Reading a Designed Interface: Worked Problems on a Minibinder for dCMP Deaminase

The target is dCMP deaminase, an enzyme that converts dCMP to dUMP, and the chain shown may be only one domain of it. The binder is a 76-residue minibinder. The structures and the binding verdicts here are all computed, the verdicts being drawn from modelled interfaces, and nothing has been measured.

Target sequence: MKWDLFWLGLARYTSAASKDPSTKVGAVVVNDKRQVISLGYNGFPRKVADTPERLNNRDEKYKLVVHAEANAIVNATGPLDGCTLYVWPFMPCSGCAGLIAQAGIKRVVSLPDDNPRWAASFEVTRSLFAEVGIELVLLPHPIGAAGLVLSSFMDDLRPDS
Starting binder sequence: DEDIIIDVDATDVELDDDLDLDELLKALKKKSRAALKKSGKKVAAWEKIRIKIKMKGFTLVLAADGESEVEPTPLN

Here is the predicted structure of the unmutated complex.
Amino acid sequence: MKWDLFWLGLARYTSAASKDPSTKVGAVVVNDKRQVISLGYNGFPRKVADTPERLNNRDEKYKLVVHAEANAIVNATGPLDGCTLYVWPFMPCSGCAGLIAQAGIKRVVSLPDDNPRWAASFEVTRSLFAEVGIELVLLPHPIGAAGLVLSSFMDDLRPDS
Amino acid sequence: DEDIIIDVDATDVELDDDLDLDELLKALKKKSRAALKKSGKKVAAWEKIRIKIKMKGFTLVLAADGESEVEPTPLN
Repeated sequence: MKWDLFWLGLARYTSAASKDPSTKVGAVVVNDKRQVISLGYNGFPRKVADTPERLNNRDEKYKLVVHAEANAIVNATGPLDGCTLYVWPFMPCSGCAGLIAQAGIKRVVSLPDDNPRWAASFEVTRSLFAEVGIELVLLPHPIGAAGLVLSSFMDDLRPDS
Repeated sequence: DEDIIIDVDATDVELDDDLDLDELLKALKKKSRAALKKSGKKVAAWEKIRIKIKMKGFTLVLAADGESEVEPTPLN
């Protein structure tokens, strides 16, 4: 759907704010009236120093990082019930799946990811979403953020050189 | 050497079911062209230009060759 492509691209652009050196994740929550309820990216909690040294320390990073989905839920400016959550560049992990269900989110849009490191977590997420009736939509990679109409915006806008 | 920010106010644009995506893009481009003309900025530094488009509920920062982004709500 053309609007799903727009919102998933917004999640990609949101992920650019993440300071994570390896994995930048973005999340956008939209209601059925096309209002943005929340944005989130993965990062350390507020008031926690996010120096490069800490971000490159894998053990410390894993203890401190808040996932993009969780940040979007916590930052919500309105009701989450019935909303659609867009996550770039891959679907929620099992840790966030419970929060998503508890928030009343009805639909999740993301991209497929076949990294074996995450496969077990993603299977838990799929199972939970199926049980509670959350729709999971995985868009094909060639369409993802590269299919954003905004990707050509600046070229179309450029005056004569 | 600093980024050149061109501010665009698009908060009057509704993202409802009646507006298709092509109409949205035309509206944003029209507003952006007007802001560029008003700014008088030279195109010789195009790679430094960032179009900052304020919308209802989010702000897009679009870059020619750099990373485009959403202006974040601070989390820390």

The starting design places one helix and a small sheet against the target. In the model, binder helix residues L21 and L24 lie against target residues W3 and F6, while L28, K29, R33 and L36 follow the target's C-terminal helix from F153 to L157. Binder K29 also pairs its positive charge with target D156. From the sheet, binder F58 sits among target W7, L10 and V36, L62 covers F153 and M154, and V70 lies on L10, Y13 and T14. Binder W46, in a loop, covers M154, L157, R158 and P159. The surface is mostly greasy, with charges around its rim. Each problem below tests a variant of the current parent sequence.

Problem 1. Binder L62 is on strand 3 and A64 is in the loop after it. Is L62F together with A64P likely to strengthen binding? Solution. No, it probably weakens it by a wide margin, so the parent sequence stays. L62 rests on target F153 and M154; F62 keeps both and adds L150, while P64 still touches M154, as A64 does. The losses come on the helix, where binder L21 gives up K2, W3 and V149. The larger aromatic ring may crowd its surroundings, but the pair doesn't show which mutation does the harm.

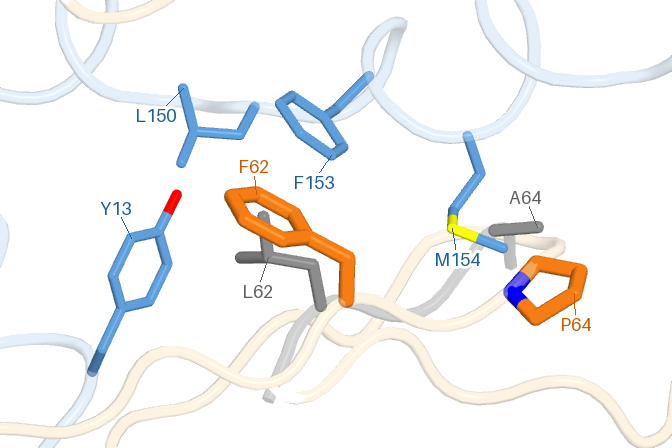
Binder mutations L62F and A64P near target Y13, L150, F153 and M154, with the old side chains gray, the new ones orange and the target's residues blue. Dashes in these pictures mark polar contacts in a single prediction; a bond that most other predictions lack is treated as absent in the text.

Problem 2. L21P changes the first turn of the binder's helix, and L62F returns on strand 3. L21P with L62F: keep or toss, binding-wise? Solution. Toss; predicted binding worsens, and the parent sequence stands. P21 holds target K2, W3 and F6 but loses V149. F62 again adds L150 to F153 and M154. Nearby, binder L60 lets go of L10 and L150, and V70 loses its backbone hydrogen bond with Y13. A bulkier residue 62 may disturb the neighboring strands, though proline at 21 could share the blame.

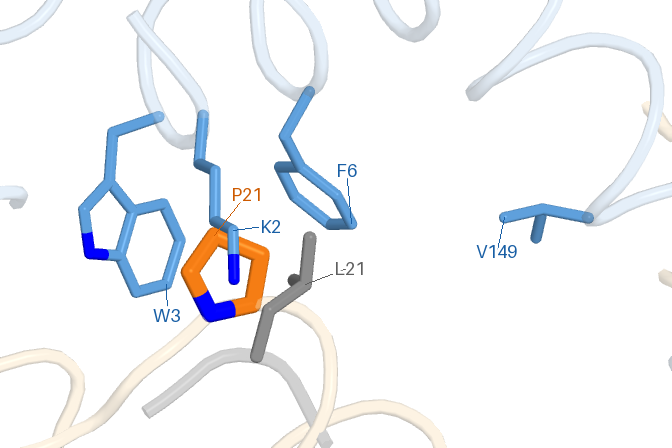
Binder mutation L21P beside target K2, W3, F6 and V149.

Problem 3. S32A is on the binder's helix and S68Y on strand 4. In what direction, if any, would the pair move binding to the target? Solution. Downward, by prediction, and the parent sequence is unchanged. A32 keeps the contact with target L157 that S32 has. Y68 stays on Y13 and reaches L150 as well, yet binder L60 loses both L10 and L150, and I51 loses L157. Tyrosine is much larger than serine, so it may gain its contact at its neighbors' expense.

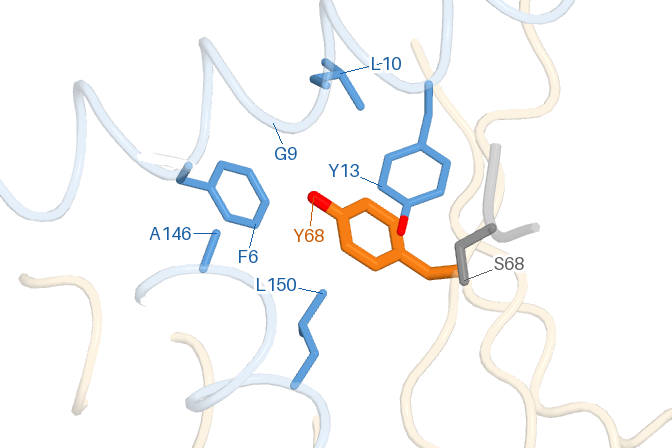
Binder mutation S68Y among target F6, G9, L10, Y13, A146 and L150.

Problem 4. L21P is tried again, now with K31R farther along the helix. If we swap in this variant, does the binder hold onto the target any differently? Solution. Yes, it is predicted to hold on better, and it becomes the new parent sequence. P21 keeps target K2, W3 and F6 and gives up V149. Nearby, binder D20 forms a salt bridge with K2, L19 makes a backbone hydrogen bond to W3, and L15 reaches R34. The opposite charges of D20 and K2 plausibly help. Residue 31 has no steady target contact before or after, but no variant separates the two mutations.

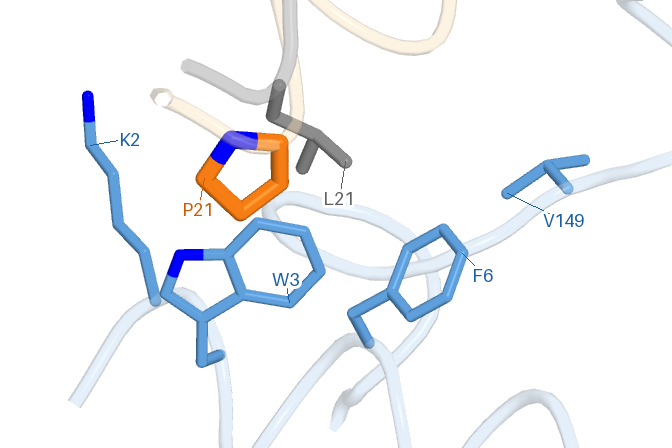
Binder mutation L21P, as made alongside K31R, with target K2, W3, F6 and V149.

Problem 5. F58M is on strand 3 and E69D on strand 4. Relative to the parent sequence, would the pair be expected to raise or lower binding to the target? Solution. Lower it, most likely, and by a lot; the parent sequence remains. F58 packs against target W7, L10 and V36, and M58 keeps only the last two. E69 merely grazes Y13, and D69 has no steady contact. Methionine is greasy but has no aromatic ring, which may be what the spot beside W7 misses.

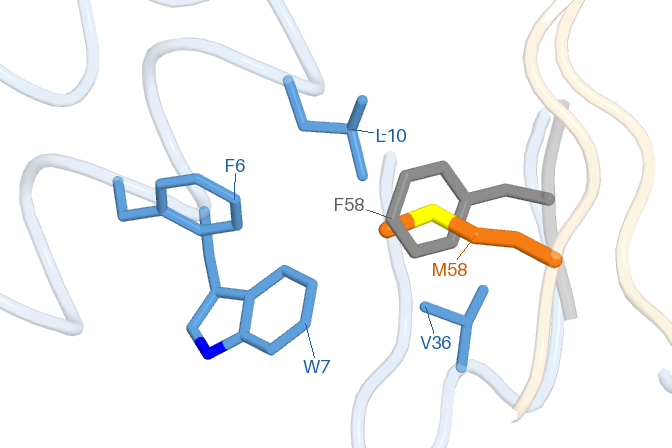
Binder mutation F58M facing target F6, W7, L10 and V36.

Problem 6. I51T is on strand 2 and E67Q on strand 4. Is this pair likely to strengthen binding? Solution. No, it probably weakens it, and the parent sequence is kept. I51 packs on target M154, whereas T51 only skims M154 and L157. Residue 67 has no steady contact in either form. Threonine is more polar than isoleucine, so it likely suits this greasy patch less well.

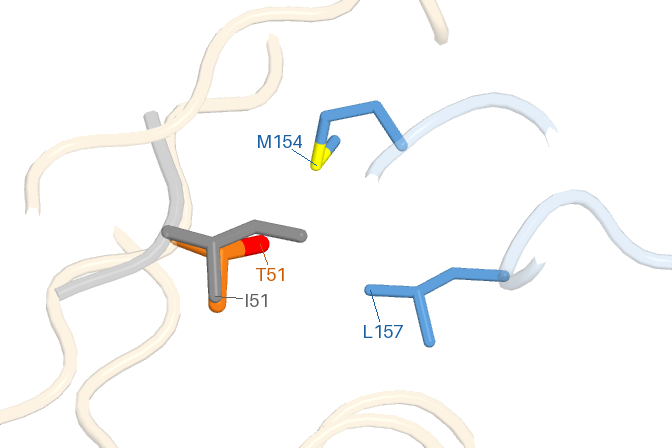
Binder mutation I51T next to target M154 and L157.

Problem 7. A34K is on the binder's helix and P72Q on strand 4. A34K with P72Q: keep or toss, binding-wise? Solution. Keep; predicted binding improves, and this variant is the new parent sequence. P72 packs on target L39 alone. Q72 covers S38 and L39, and its side chain hydrogen-bonds to the backbone of L39 and N75. Glutamine's polar side chain can form such bonds and proline's cannot, a likely source of the gain. Residue 34 has no steady contact before or after, though its share is untested.

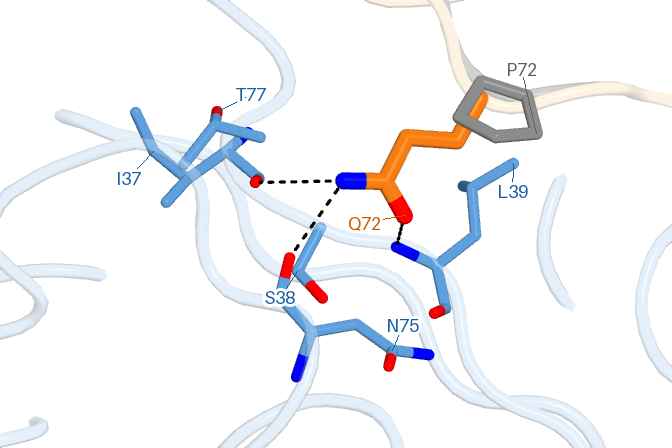
Binder mutation P72Q with target I37, S38, L39, N75 and T77.

Problem 8. L15I is in the loop before the binder's helix and L24I is on the helix itself. In what direction, if any, would the pair move binding to the target? Solution. Downward, the model suggests, so the parent sequence holds. I15 still packs on target W3, W7 and R34 but loses its backbone hydrogen bond to R34, as does neighboring D16. I24 keeps W3 and drops F6. Leucine and isoleucine are equally greasy, so the difference probably lies in their shape. Which position matters more is unresolved.

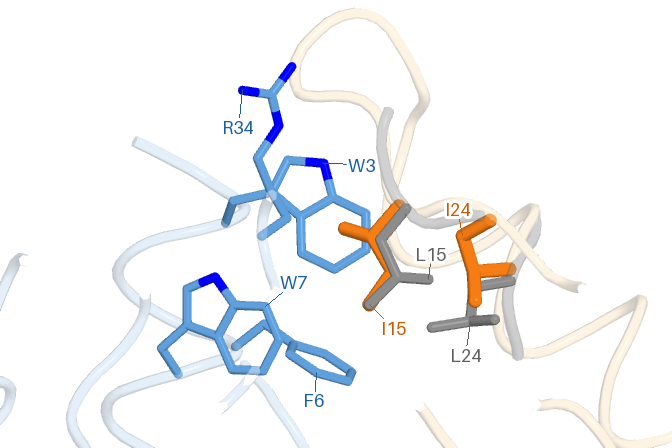
Binder mutations L15I and L24I around target W3, F6, W7 and R34.

Problem 9. K42A is in the loop after the binder's helix and S68I is on strand 4. If we swap in this variant, does the binder hold onto the target any differently? Solution. Yes, it is expected to hold on better, and it becomes the parent sequence. I68 touches the same target residues as S68, Y13 and L150, while A42 gains P159, which K42 does not reach. Elsewhere, binder L19 now packs on W3 and L36 on L157, although L25 loses F153. Isoleucine likely suits the greasy side of this site better than serine does, but the credit may be shared with K42A.

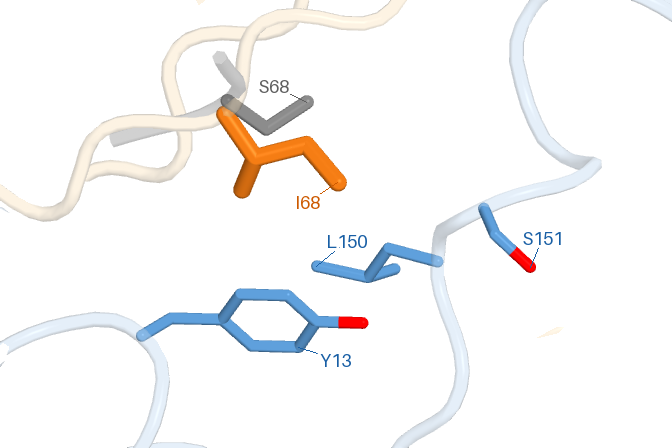
Binder mutation S68I beside target Y13, L150 and S151.

Problem 10. L15Q is in the loop before the helix and G57Y in the loop leading into strand 3. Relative to the parent sequence, would the pair be expected to raise or lower binding to the target? Solution. Lower it, most likely, and sharply; the parent sequence stays. Q15 keeps its backbone hydrogen bond to target R34 and its packing on W3, but loses W7 and the packing on R34. Y57 now lies on R34, where G57 only brushes V36, and neighboring K56 loses Q35 and V36. Polar glutamine is probably a poor stand-in for leucine here, but the whole binder also shifts, which blurs the cause.

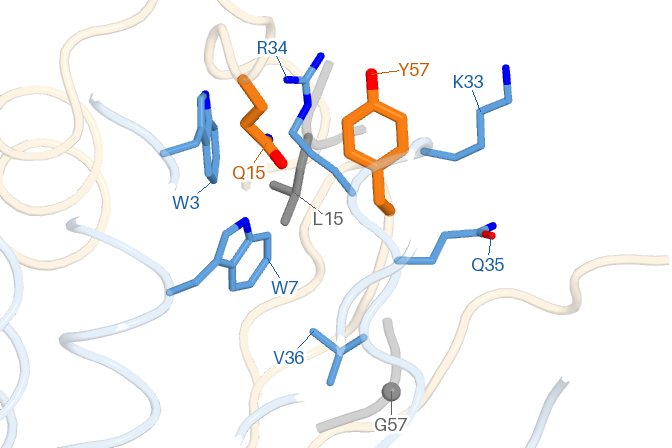
Binder mutations L15Q and G57Y near target W3, W7, K33, R34, Q35 and V36.

Problem 11. L19Q is just ahead of the helix, and G57N is in the loop before strand 3. Is this pair likely to strengthen binding? Solution. No, it probably weakens it greatly, and the parent sequence is retained. Q19 keeps the backbone hydrogen bond to target W3 but loses the side-chain packing on it. N57 settles on V36, yet K56 beside it loses its contacts with Q35 and V36. Swapping a greasy side chain for a polar one next to a tryptophan is a plausible cost, with G57N a possible contributor.

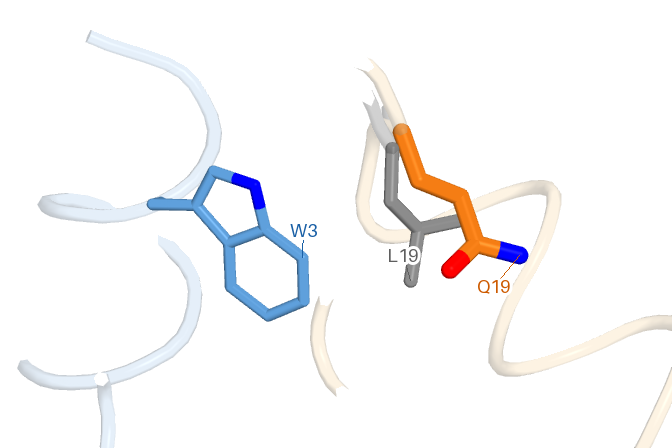
Binder mutation L19Q at target W3.

Problem 12. D16E is in the loop before the helix and Q72T on strand 4. D16E with Q72T: keep or toss, binding-wise? Solution. Toss; binding is predicted to worsen, and the parent sequence continues. D16 makes a backbone hydrogen bond to target R34, which E16 merely grazes. Q72 hydrogen-bonds to the backbone of I37, L39 and N75 and packs on S38 and L39; T72 has none of those bonds and touches L39 and Y41. Threonine's shorter side chain may not reach them, though the change at 16 could also count.

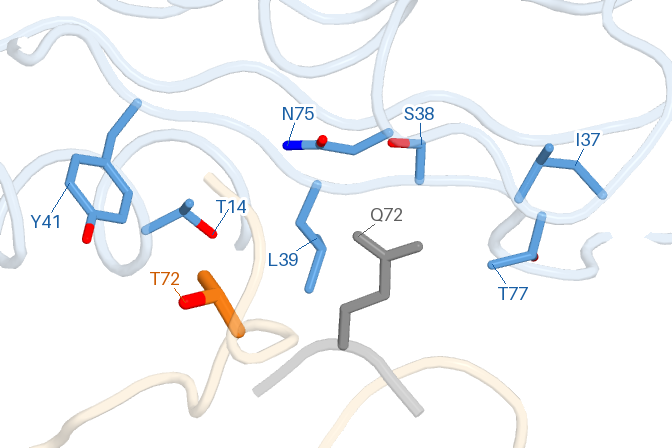
Binder mutation Q72T with target T14, I37, S38, L39, Y41, N75 and T77.

Problem 13. K29R is on the binder's helix and A63V on strand 3. In what direction, if any, would the pair move binding to the target? Solution. Downward, by prediction, and the parent sequence is unchanged. R29 keeps the salt bridge with target D156 and the packing on F153, and even adds L157. V63 grazes M154 just as A63 does. These contacts don't explain the drop, and the pair doesn't say which mutation causes it.

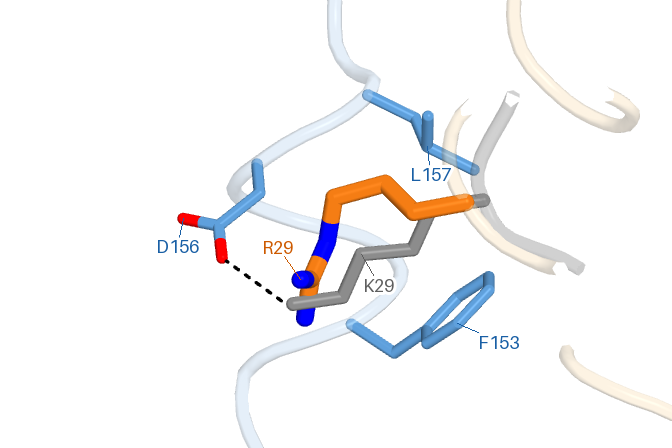
Binder mutation K29R alongside target F153, D156 and L157.

Problem 14. W46F is in the loop before strand 2 and V70F on strand 4. If we swap in this variant, does the binder hold onto the target any differently? Solution. Yes, it is predicted to lose much of its hold, and the parent sequence remains. F46 touches the same target residues as W46: M154, L157, R158 and P159. F70 keeps L10 and L39 but trades Y13 for V28, and elsewhere A42 loses P159. Phenylalanine is much bulkier than valine and may fit poorly at 70, but the smaller ring at 46 is not cleared.

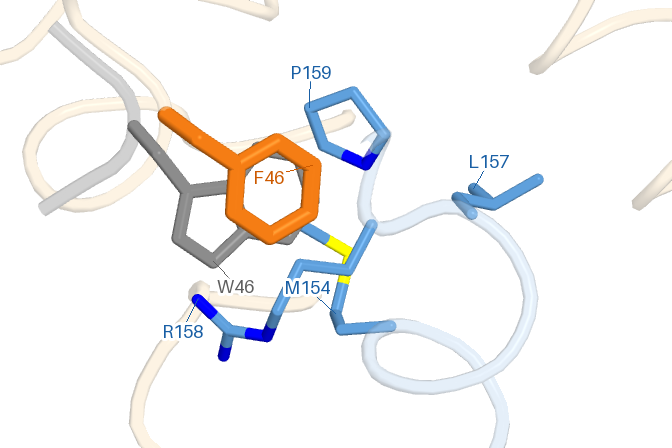
Binder mutation W46F against target M154, L157, R158 and P159.

Problem 15. F58R is on strand 3 and V70T on strand 4. Relative to the parent sequence, would the pair be expected to raise or lower binding to the target? Solution. Lower it, most likely, and by a large step; the parent sequence stands. R58 gives up target W7 and L10, stays on V36, and gains I37, S38 and a backbone hydrogen bond with V36. T70 keeps L39 but loses L10 and Y13. Both mutations put more polar side chains on greasy ground, a likely reason for the fall.

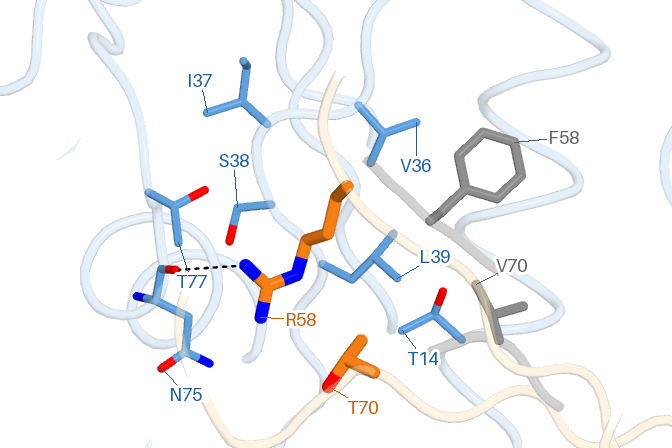
Binder mutations F58R and V70T near target T14, V36, I37, S38, L39, N75 and T77.

Problem 16. A64Y is in the loop after strand 3 and E71M on strand 4. Is this pair likely to strengthen binding? Solution. No, it is probably neutral, and the parent sequence is kept. Residue 64 only brushes target M154 and residue 71 only brushes L39, before and after alike. With so little contact at either position, there is probably little for a new side chain to change.

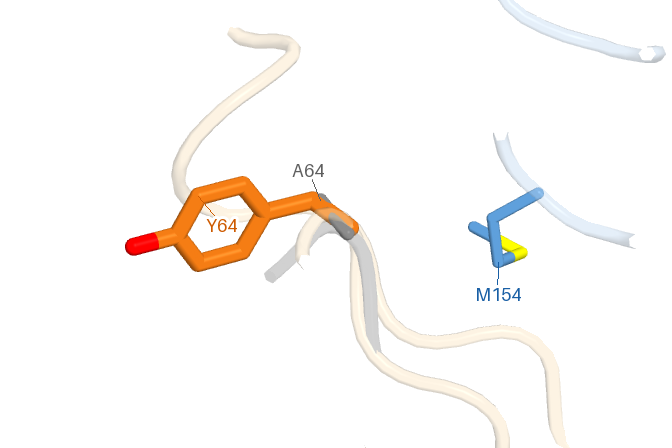
Binder mutation A64Y close to target M154.

Problem 17. D17W is in the loop before the helix and F58K on strand 3. D17W with F58K: keep or toss, binding-wise? Solution. Toss; predicted binding worsens severely, and the parent sequence stays. In the parent, D17 forms a salt bridge with target R34, and F58 packs on W7, L10 and V36. The variant's placement on the target is too uncertain for its new contacts to be read. The likely trouble is charge: one mutation removes R34's negative partner, and the other puts a positive group on a greasy patch.

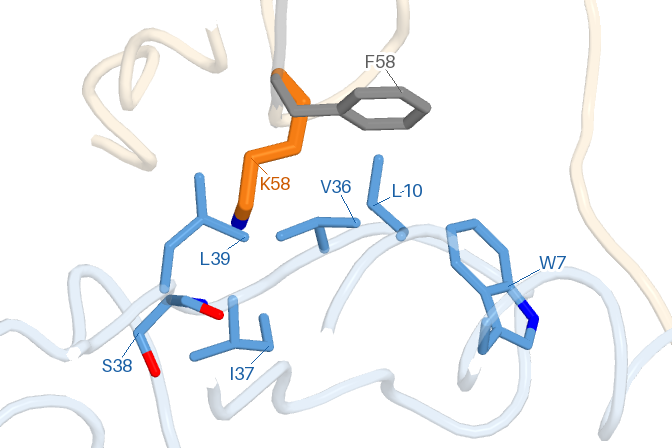
Binder mutation F58K laid onto the earlier design's pose, with target W7, L10, V36, I37, S38 and L39.

The best design overall is the variant from Problem 9. It carries L21P, K31R, A34K, P72Q, K42A and S68I, and is predicted to bind far better than the starting design.

Final binder sequence: DEDIIIDVDATDVELDDDLDPDELLKALKKRSRKALKKSGKAVAAWEKIRIKIKMKGFTLVLAADGEIEVEQTPLN

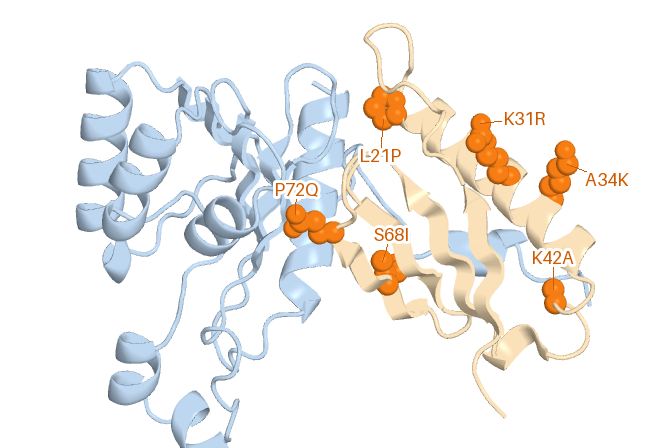
The whole final complex, with the target pale blue, the binder pale orange and the side chains that differ from the start shown as orange spheres.

What does this target want from a binder? The predictions favor a greasy core ringed by well-placed polar contacts. At binder position 58, facing target W7, L10 and V36, they favor phenylalanine: methionine, arginine and lysine all fall far behind, though each arrives with a second mutation. Position 70, over L10, Y13 and L39, seems to want valine, with phenylalanine and threonine both in losing pairs. Leucine looks best at 15, 19 and 24 around W3, W7 and F6, and isoleucine at 51 on M154. Leucine is also the safer choice at 62, since phenylalanine there loses twice in different company. At 68, isoleucine is in a winning pair and tyrosine in a losing one, which hints at a greasy side chain of moderate size.

The rim asks for something else. Glutamine at 72 hydrogen-bonds to the target's backbone around I37, L39 and N75, and appears preferable to both proline and threonine. Acidic residues suit the neighborhood of K2 and R34, as D20 and D17 show, and aspartate at 16 seems better left alone. Lysine at 29 pairs with D156, and arginine brings no predicted benefit there. Proline at 21 is in one losing pair and one winning one, so it is acceptable at the least.

The predictions advise against polar or charged side chains on the greasy patch, and against extra bulk where neighbors are already packed. A new contact is no guarantee of improvement, as several losing variants gain one. Because every variant changes two residues at once, these lessons about single positions remain inferences.